# Designing a minibinder for a 4Fe-4S dicluster protein

The target is a 4Fe-4S dicluster domain-containing protein from Thermoprotei.

Target sequence: MSGEITNVISKDNGRFRVNIIIDRCKECGLCVYVCPRRVLRISNRINKLGYRTVEPAHIERCIGCRSCEYVCPDFAIFIEVVKK

Starting binder: GPPAYYYSTRNILKRAMRGVPPILKTVKNMGFSKEILLYIYTHRVDNLIYYELDDDAERYLRVLREVFSDEPDIVDEVVEDYEYFLKEVEKLR

Co-folded model of the target and the binder:
């Protein structure tokens, strides 16, 4: 059980995928603040550290700019390119 | 052997470190206070060191010096944190 990154939430819009590593998120809100398309929000899901994790509430808006990934102090969010 | 999450996290961090010069300049231009910038930069550097990506951490610091040549106090604080944390982590390796 220990050591594996197994709690990843992913959503994609057919072009870009937002991945959240739940147990690394510390609810700082920086990714929500910087997202130019308001894709992200703080959810009600409590992770193992006791923080409300971020979620991709409006994935259809994601343009793949990776600003959320760049600003995250904890490497809890990353963007991938998806092909249809 | 090392825990599976260790390898998975390390790969995520390596991917995130591609293109460091644009990343650091982009973050600088996001309009954060100095306190928030220090929080972002020191925590990212500490994660790189913790997961044994020391070369990436050093490259991160070199680019940080270039991007913040006009604000050396930010760089000095991140470098001080880097030097301290690296010494502590090396004791555990």
């Amino acid at each position: 059980m220990s050591g594996e990154i197994t709690n990843v939430i992913s959503k994609d819009n057919g072009r870009f995928r937002v991945n959240i590593i739940i147990d690394r998120c510390k609810e700082c809100g920086l990714c929500v603040y910087v997202c130019p398309r308001r894709v992200l929000r703080i959810s009600n899901r409590i992770n193992k550290l006791g923080y409300r994790t971020v979620e991709p509430a409006h994935i259809e808006r994601c343009i793949g700019c990776r600003s959320c990934e760049y600003v995250c102090p904890d490497f809890a969010i990353f963007i991938e390119v998806v092909k249809k | 052997g090392p825990p599976a999450y260790y390898y998975s996290t390390r790969n995520i961090l390596k991917r995130a470190m591609r293109g460091v010069p644009p990343i650091l300049k982009t973050v600088k231009n996001m309009g954060f206070s100095k306190e928030i910038l220090l929080y972002i930069y020191t925590h990212r550097v500490d994660n790189l060191i913790y997961y044994e990506l020391d070369d990436d951490a050093e490259r991160y610091l070199r680019v940080l010096r270039e991007v913040f040549s006009d604000e050396p106090d930010i760089v000095d604080e991140v470098v001080e944190d880097y030097e301290y944390f690296l010494k502590e982590v090396e004791k555990l390796r």

Structures and binding changes alike come from a computational model that evaluates predicted interfaces; none is measured.

## R44Y

Problem: In the binder's third helix, R44 hydrogen-bonds to the target backbone at E69, Y70 and C72 and rests against P73 and F75. How does tyrosine fare here?

Solution: This mutant is expected to reduce affinity sharply, and no reliable binding pose emerges. A rigid ring probably cannot reproduce arginine's backbone bonds.

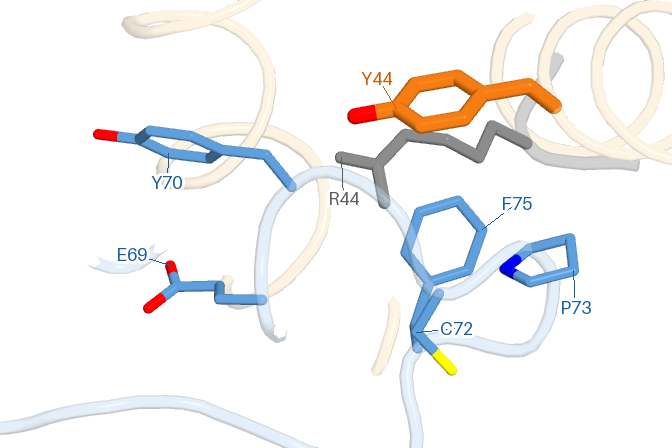
R44Y near target E69, Y70, C72, P73 and F75, with the old side chain gray, the new one orange and target residues blue. Here and below, any dashes link polar atoms that lie close in one sampled model; the text counts only contacts that most of the models share.

## R15H

Problem: Binder R15, in the first helix, forms a salt bridge with target E69 and bonds to the I79 backbone, but lies near the like-charged R66. What does histidine do?

Solution: Predicted affinity holds steady. H15 only grazes the target, so relief from repulsion may offset the lost bonds.

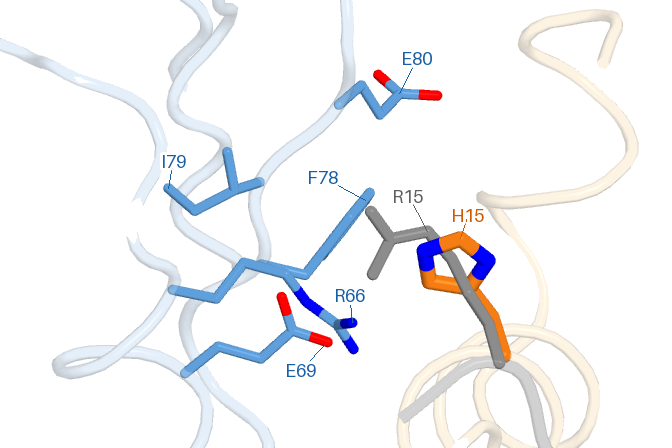
R15H beside target R66, E69, F78, I79 and E80.

## R44M

Problem: Can flexible methionine replace binder R44 against the target backbone, P73 and F75?

Solution: A large drop in affinity is expected, with no dependable pose. Methionine has length, but its side chain cannot donate hydrogen bonds, which this site seems to need.

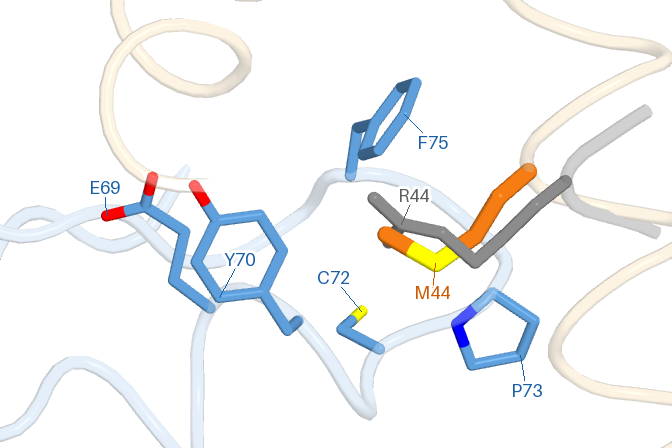
R44M with target E69, Y70, C72, P73 and F75.

## V27A

Problem: V27, in the binder's second helix, leans on target Y70. What follows from trimming it to alanine?

Solution: The change is expected to reduce affinity greatly. A27 makes no lasting contact, and binder I36 loses target L30. Valine's bulk probably supports the surrounding hydrophobic packing.

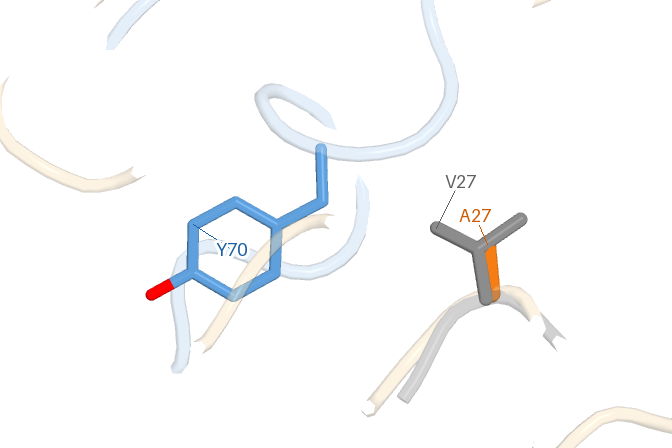
V27A next to target Y70.

## R15D

Problem: Binder R15 sits between target E69 and R66. What if aspartate reverses its charge?

Solution: Little change in affinity is expected, although D15 has no stable target contact. Together with histidine, this suggests that arginine contributes little overall here.

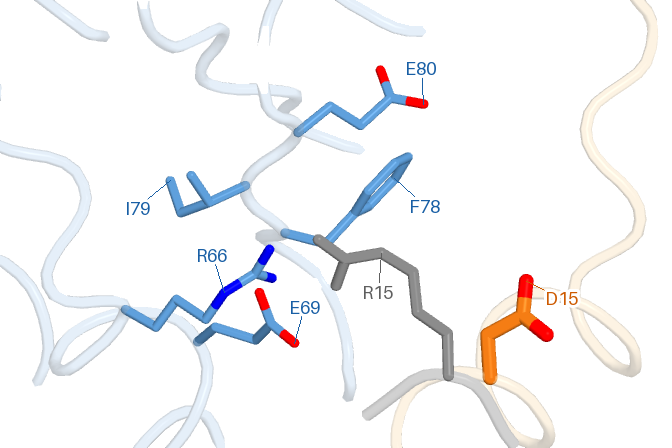
R15D among target R66, E69, F78, I79 and E80.

## T9I, L13V and I23W

Problem: In the binder's first helix, T9 skims target I5 and R24, and L13 touches F75. In the second, I23 meets target Y70. How do isoleucine, valine and tryptophan, respectively, fare together?

Solution: Expected affinity stays about level. I9 settles against target I5 and R24, while V13 and W23 keep their predecessors' partners. Each change may be neutral, or their effects may cancel.

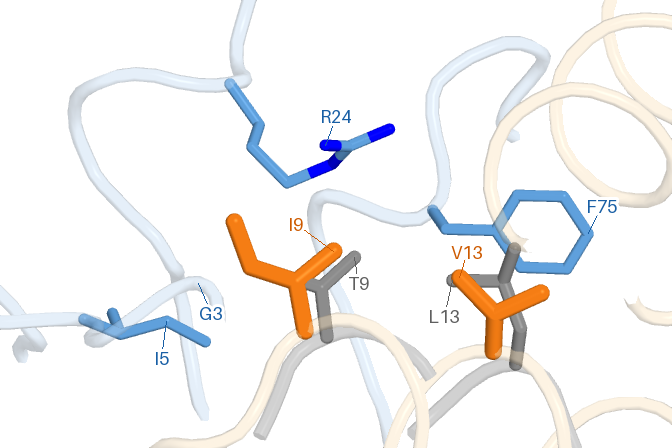
T9I and L13V with target G3, I5, R24 and F75.

## R44N

Problem: Can asparagine, a short hydrogen-bond donor, take over binder R44's bonds to the target backbone?

Solution: It is expected to reduce affinity severely. N44 retains only the contact with target F75, probably because it is too short to reach the backbone.

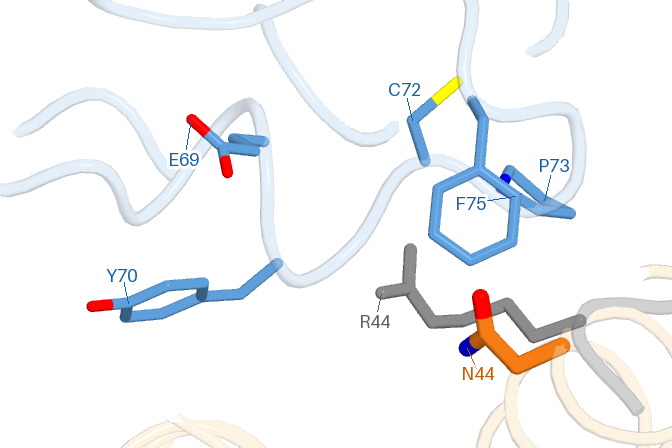
R44N near target E69, Y70, C72, P73 and F75.

## R44Q

Problem: Glutamine carries the same amide on a longer chain. How does it compare with binder R44 at the target's E69–F75 stretch?

Solution: This change is expected to enhance affinity, and the mutant becomes the baseline. Q44 bonds to the backbone of target Y70 and C72 and lies against P73 and F75, while binder M17 gains contact with F75. Glutamine seems to offer enough reach with less bulk than arginine.

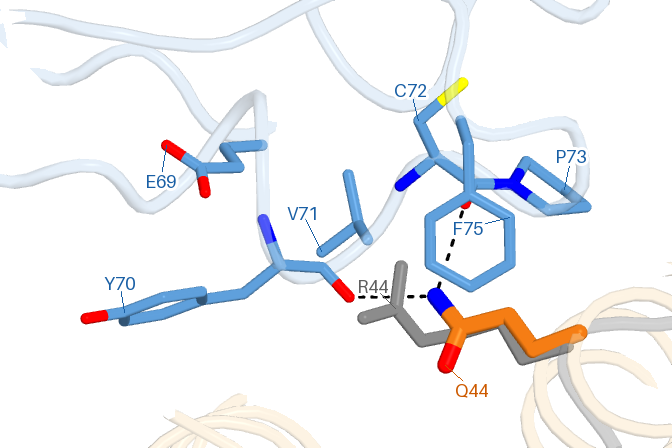
R44Q with target E69 through P73, and F75.

## P22K

Problem: P22, in the binder's second helix, only brushes target Y70. What happens with lysine?

Solution: Enhanced affinity is expected, so K22 joins Q44 in the baseline. Lysine lies against target Y70, plausibly using its long hydrocarbon stem. Binder T9 also gains a backbone bond with target G3, and binder L92 meets target M1, so the benefit may not be wholly local.

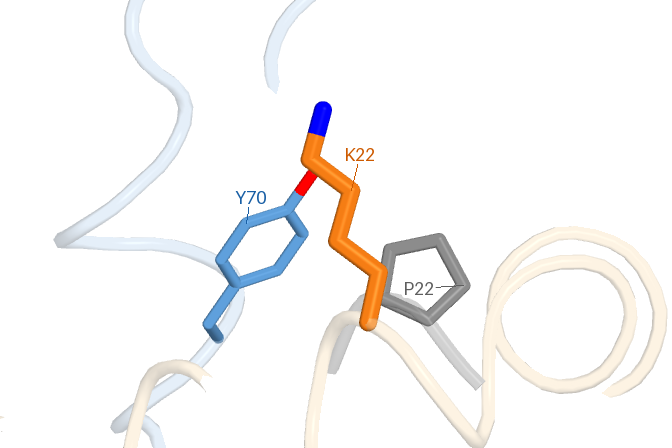
P22K beside target Y70.

## Q44Y

Problem: Binder Q44 bonds to the backbone of target Y70 and C72 and touches P73 and F75. How does tyrosine fare in this baseline?

Solution: Affinity is expected to fall steeply. Y44 still touches target P73 and F75 but loses the backbone bonds, and binder Y7 loses its packing against target I5 and F78. Hydrophobic contact alone appears insufficient at position 44.

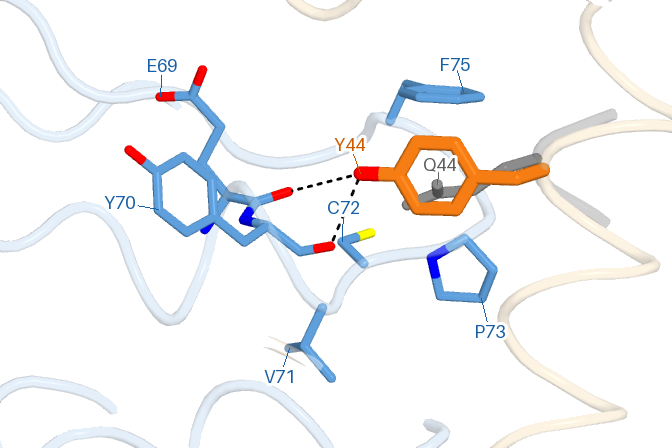
Q44Y with target E69 through P73, and F75.

## Y7F, Q44L and N47K

Problem: Binder loop residue Y7 touches target I5 and F78 and bonds to E80. Binder Q44 grips the target backbone, while nearby N47 bonds to target R24 and the P73 backbone and touches F75. What do phenylalanine, leucine and lysine, respectively, do together?

Solution: The combination is expected to reduce affinity drastically, and no trustworthy pose is found. L44 lacks a side-chain donor, and K47 could repel target R24, but the blame cannot be assigned to one change.

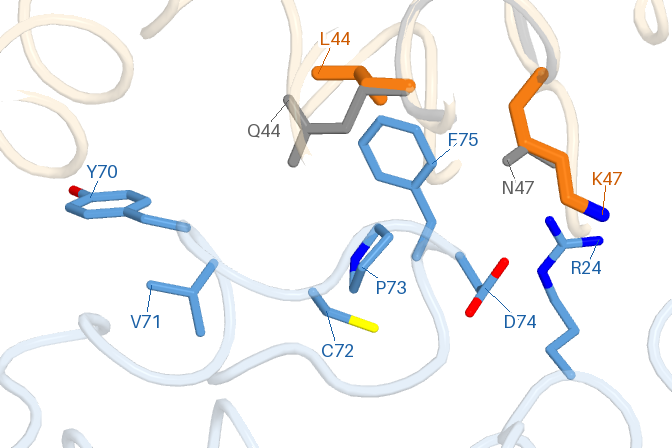
N47K and Q44L, overlaid on the baseline's pose, near target R24 and Y70 through F75.

## M30L

Problem: M30, in the binder's second helix, contacts target V34, S67 and V71. What does branched leucine do?

Solution: No appreciable shift in affinity is expected. L30 keeps only target V34, suggesting that methionine's other contacts are dispensable.

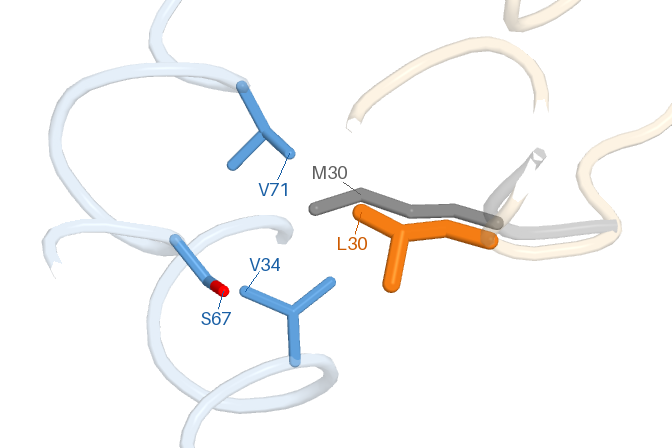
M30L with target V34, S67 and V71.

## Y51F

Problem: Y51, in the binder's third helix, touches target S2 and G3 and hydrogen-bonds to R24. What if it loses its hydroxyl?

Solution: The mutant roughly matches the baseline in predicted affinity. F51 rests against target R24, and binder Q44 gains a backbone bond with target P73, perhaps compensating.

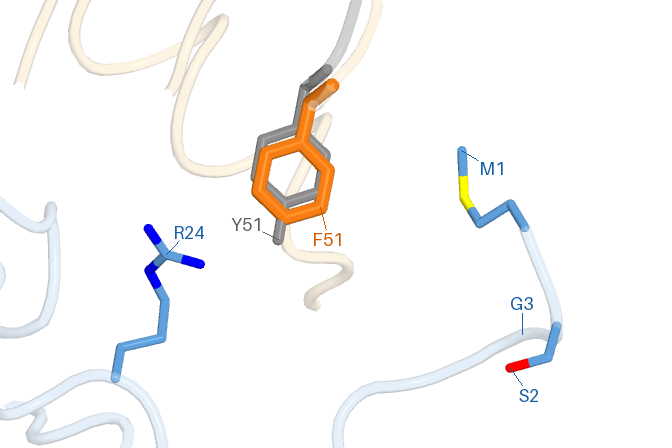
Y51F near target M1, S2, G3 and R24.

## Y7V

Problem: Binder Y7 reaches target I5, F78 and E80. How does the smaller valine compare?

Solution: Affinity is expected to remain similar. V7 touches target V8 and forms a backbone bond with T6, while binder Y5 bonds to the V8 backbone. The loop apparently finds another, comparable arrangement.

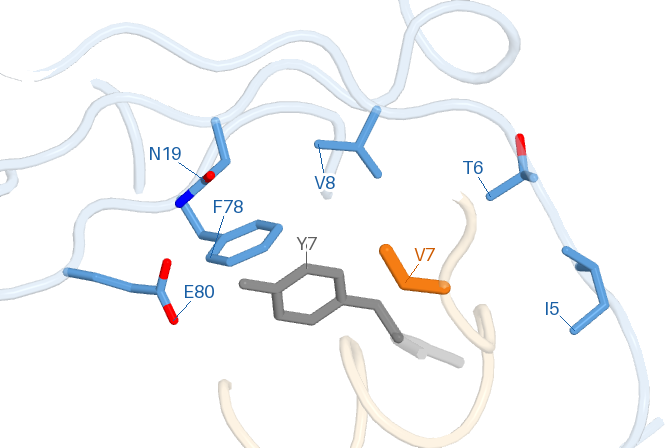
Y7V with target I5, T6, V8, N19, F78 and E80.

## N11D, I23R and M30K

Problem: N11, in the binder's first helix, has no persistent target contact. Binder I23 touches target Y70, and M30 touches V34, S67 and V71. What comes of aspartate, arginine and lysine, respectively?

Solution: Together they are expected to enhance affinity, and all enter the baseline. R23 keeps target Y70 and adds a salt bridge and backbone bond with E69. K30 keeps target V34 and hydrogen-bonds to S67, while D11 stays unengaged. Adding polar bonds while retaining packing may explain the gain, though no single change can claim it.

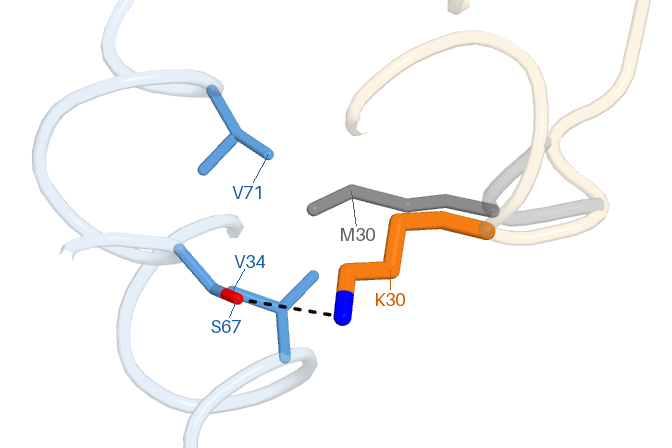
M30K beside target V34, S67 and V71.

## R23D

Problem: Binder R23 pairs with target E69 and lies against Y70. What does aspartate do here?

Solution: A major reduction in affinity is expected. D23 still touches target Y70 but loses the E69 bonds; binder K22 loses Y70, and K30 loses V34. Since earlier designs tolerate uncharged isoleucine and tryptophan here, repulsion from E69 probably contributes.

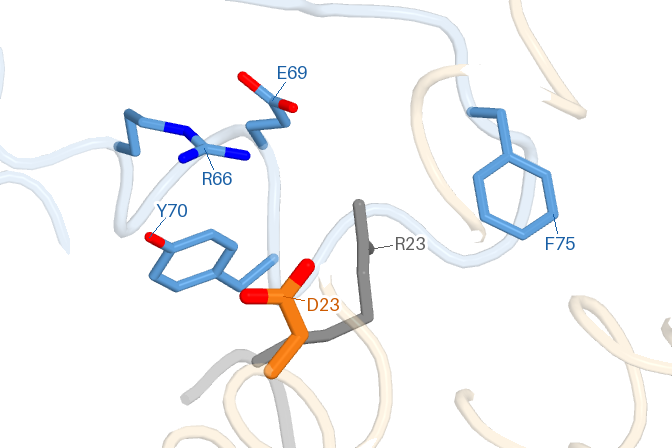
R23D with target R66, E69, Y70 and F75.

## P2E

Problem: P2, in the binder's N-terminal loop, just grazes target V8. What is the effect of glutamate?

Solution: Predicted affinity is essentially unchanged. E2 only skims target S10, and binder Y7 loses a backbone bond with target I5. This position seems too peripheral to matter much.

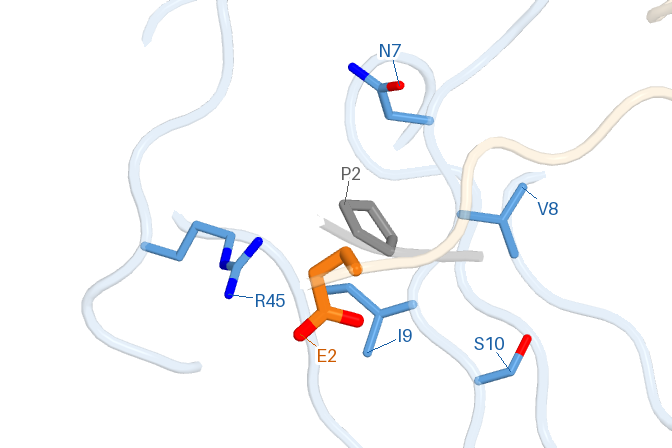
P2E near target N7, V8, I9, S10 and R45.

## The resulting design

The best design carries N11D, P22K, I23R, M30K and R44Q. It is expected to enhance affinity greatly over the start, and its interface is predicted with confidence.

Final binder: GPPAYYYSTRDILKRAMRGVPKRLKTVKNKGFSKEILLYIYTHQVDNLIYYELDDDAERYLRVLREVFSDEPDIVDEVVEDYEYFLKEVEKLR

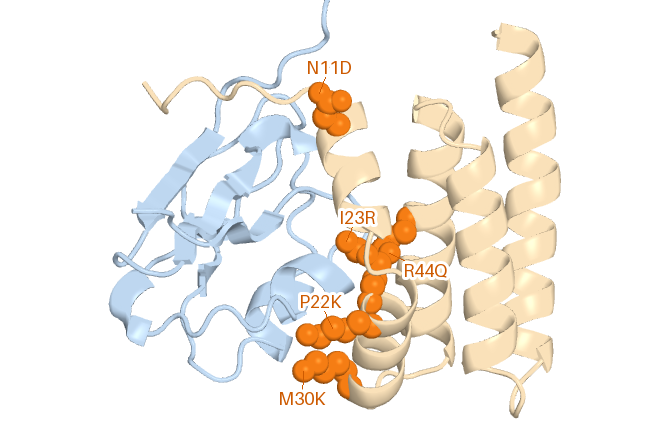
The whole final complex, with the target pale blue, the binder pale orange and side chains that differ from the start as orange spheres.

## What this target wants

The predictions favor a hydrogen-bond donor at binder position 44 that reaches the backbone of target Y70 and C72. Glutamine does best, followed by arginine; asparagine, methionine and tyrosine fare far worse.

Around target Y70, they favor valine over alanine at binder position 27 and lysine over proline at 22. Binder R23 and K30, introduced together, combine packing with polar bonds to target E69 and S67. Negative charge at position 23 is best avoided.

The rest of the modelled interface is largely hydrophobic, though mostly untested by individual changes. Binder F32, I36, Y39 and I40 surround target L30, while binder L13, A16 and M17 cover target F75. Binder N47 bonds to target R24 and the P73 backbone. Binder positions 2, 7, 15 and 51 accept the single changes tried with little predicted effect.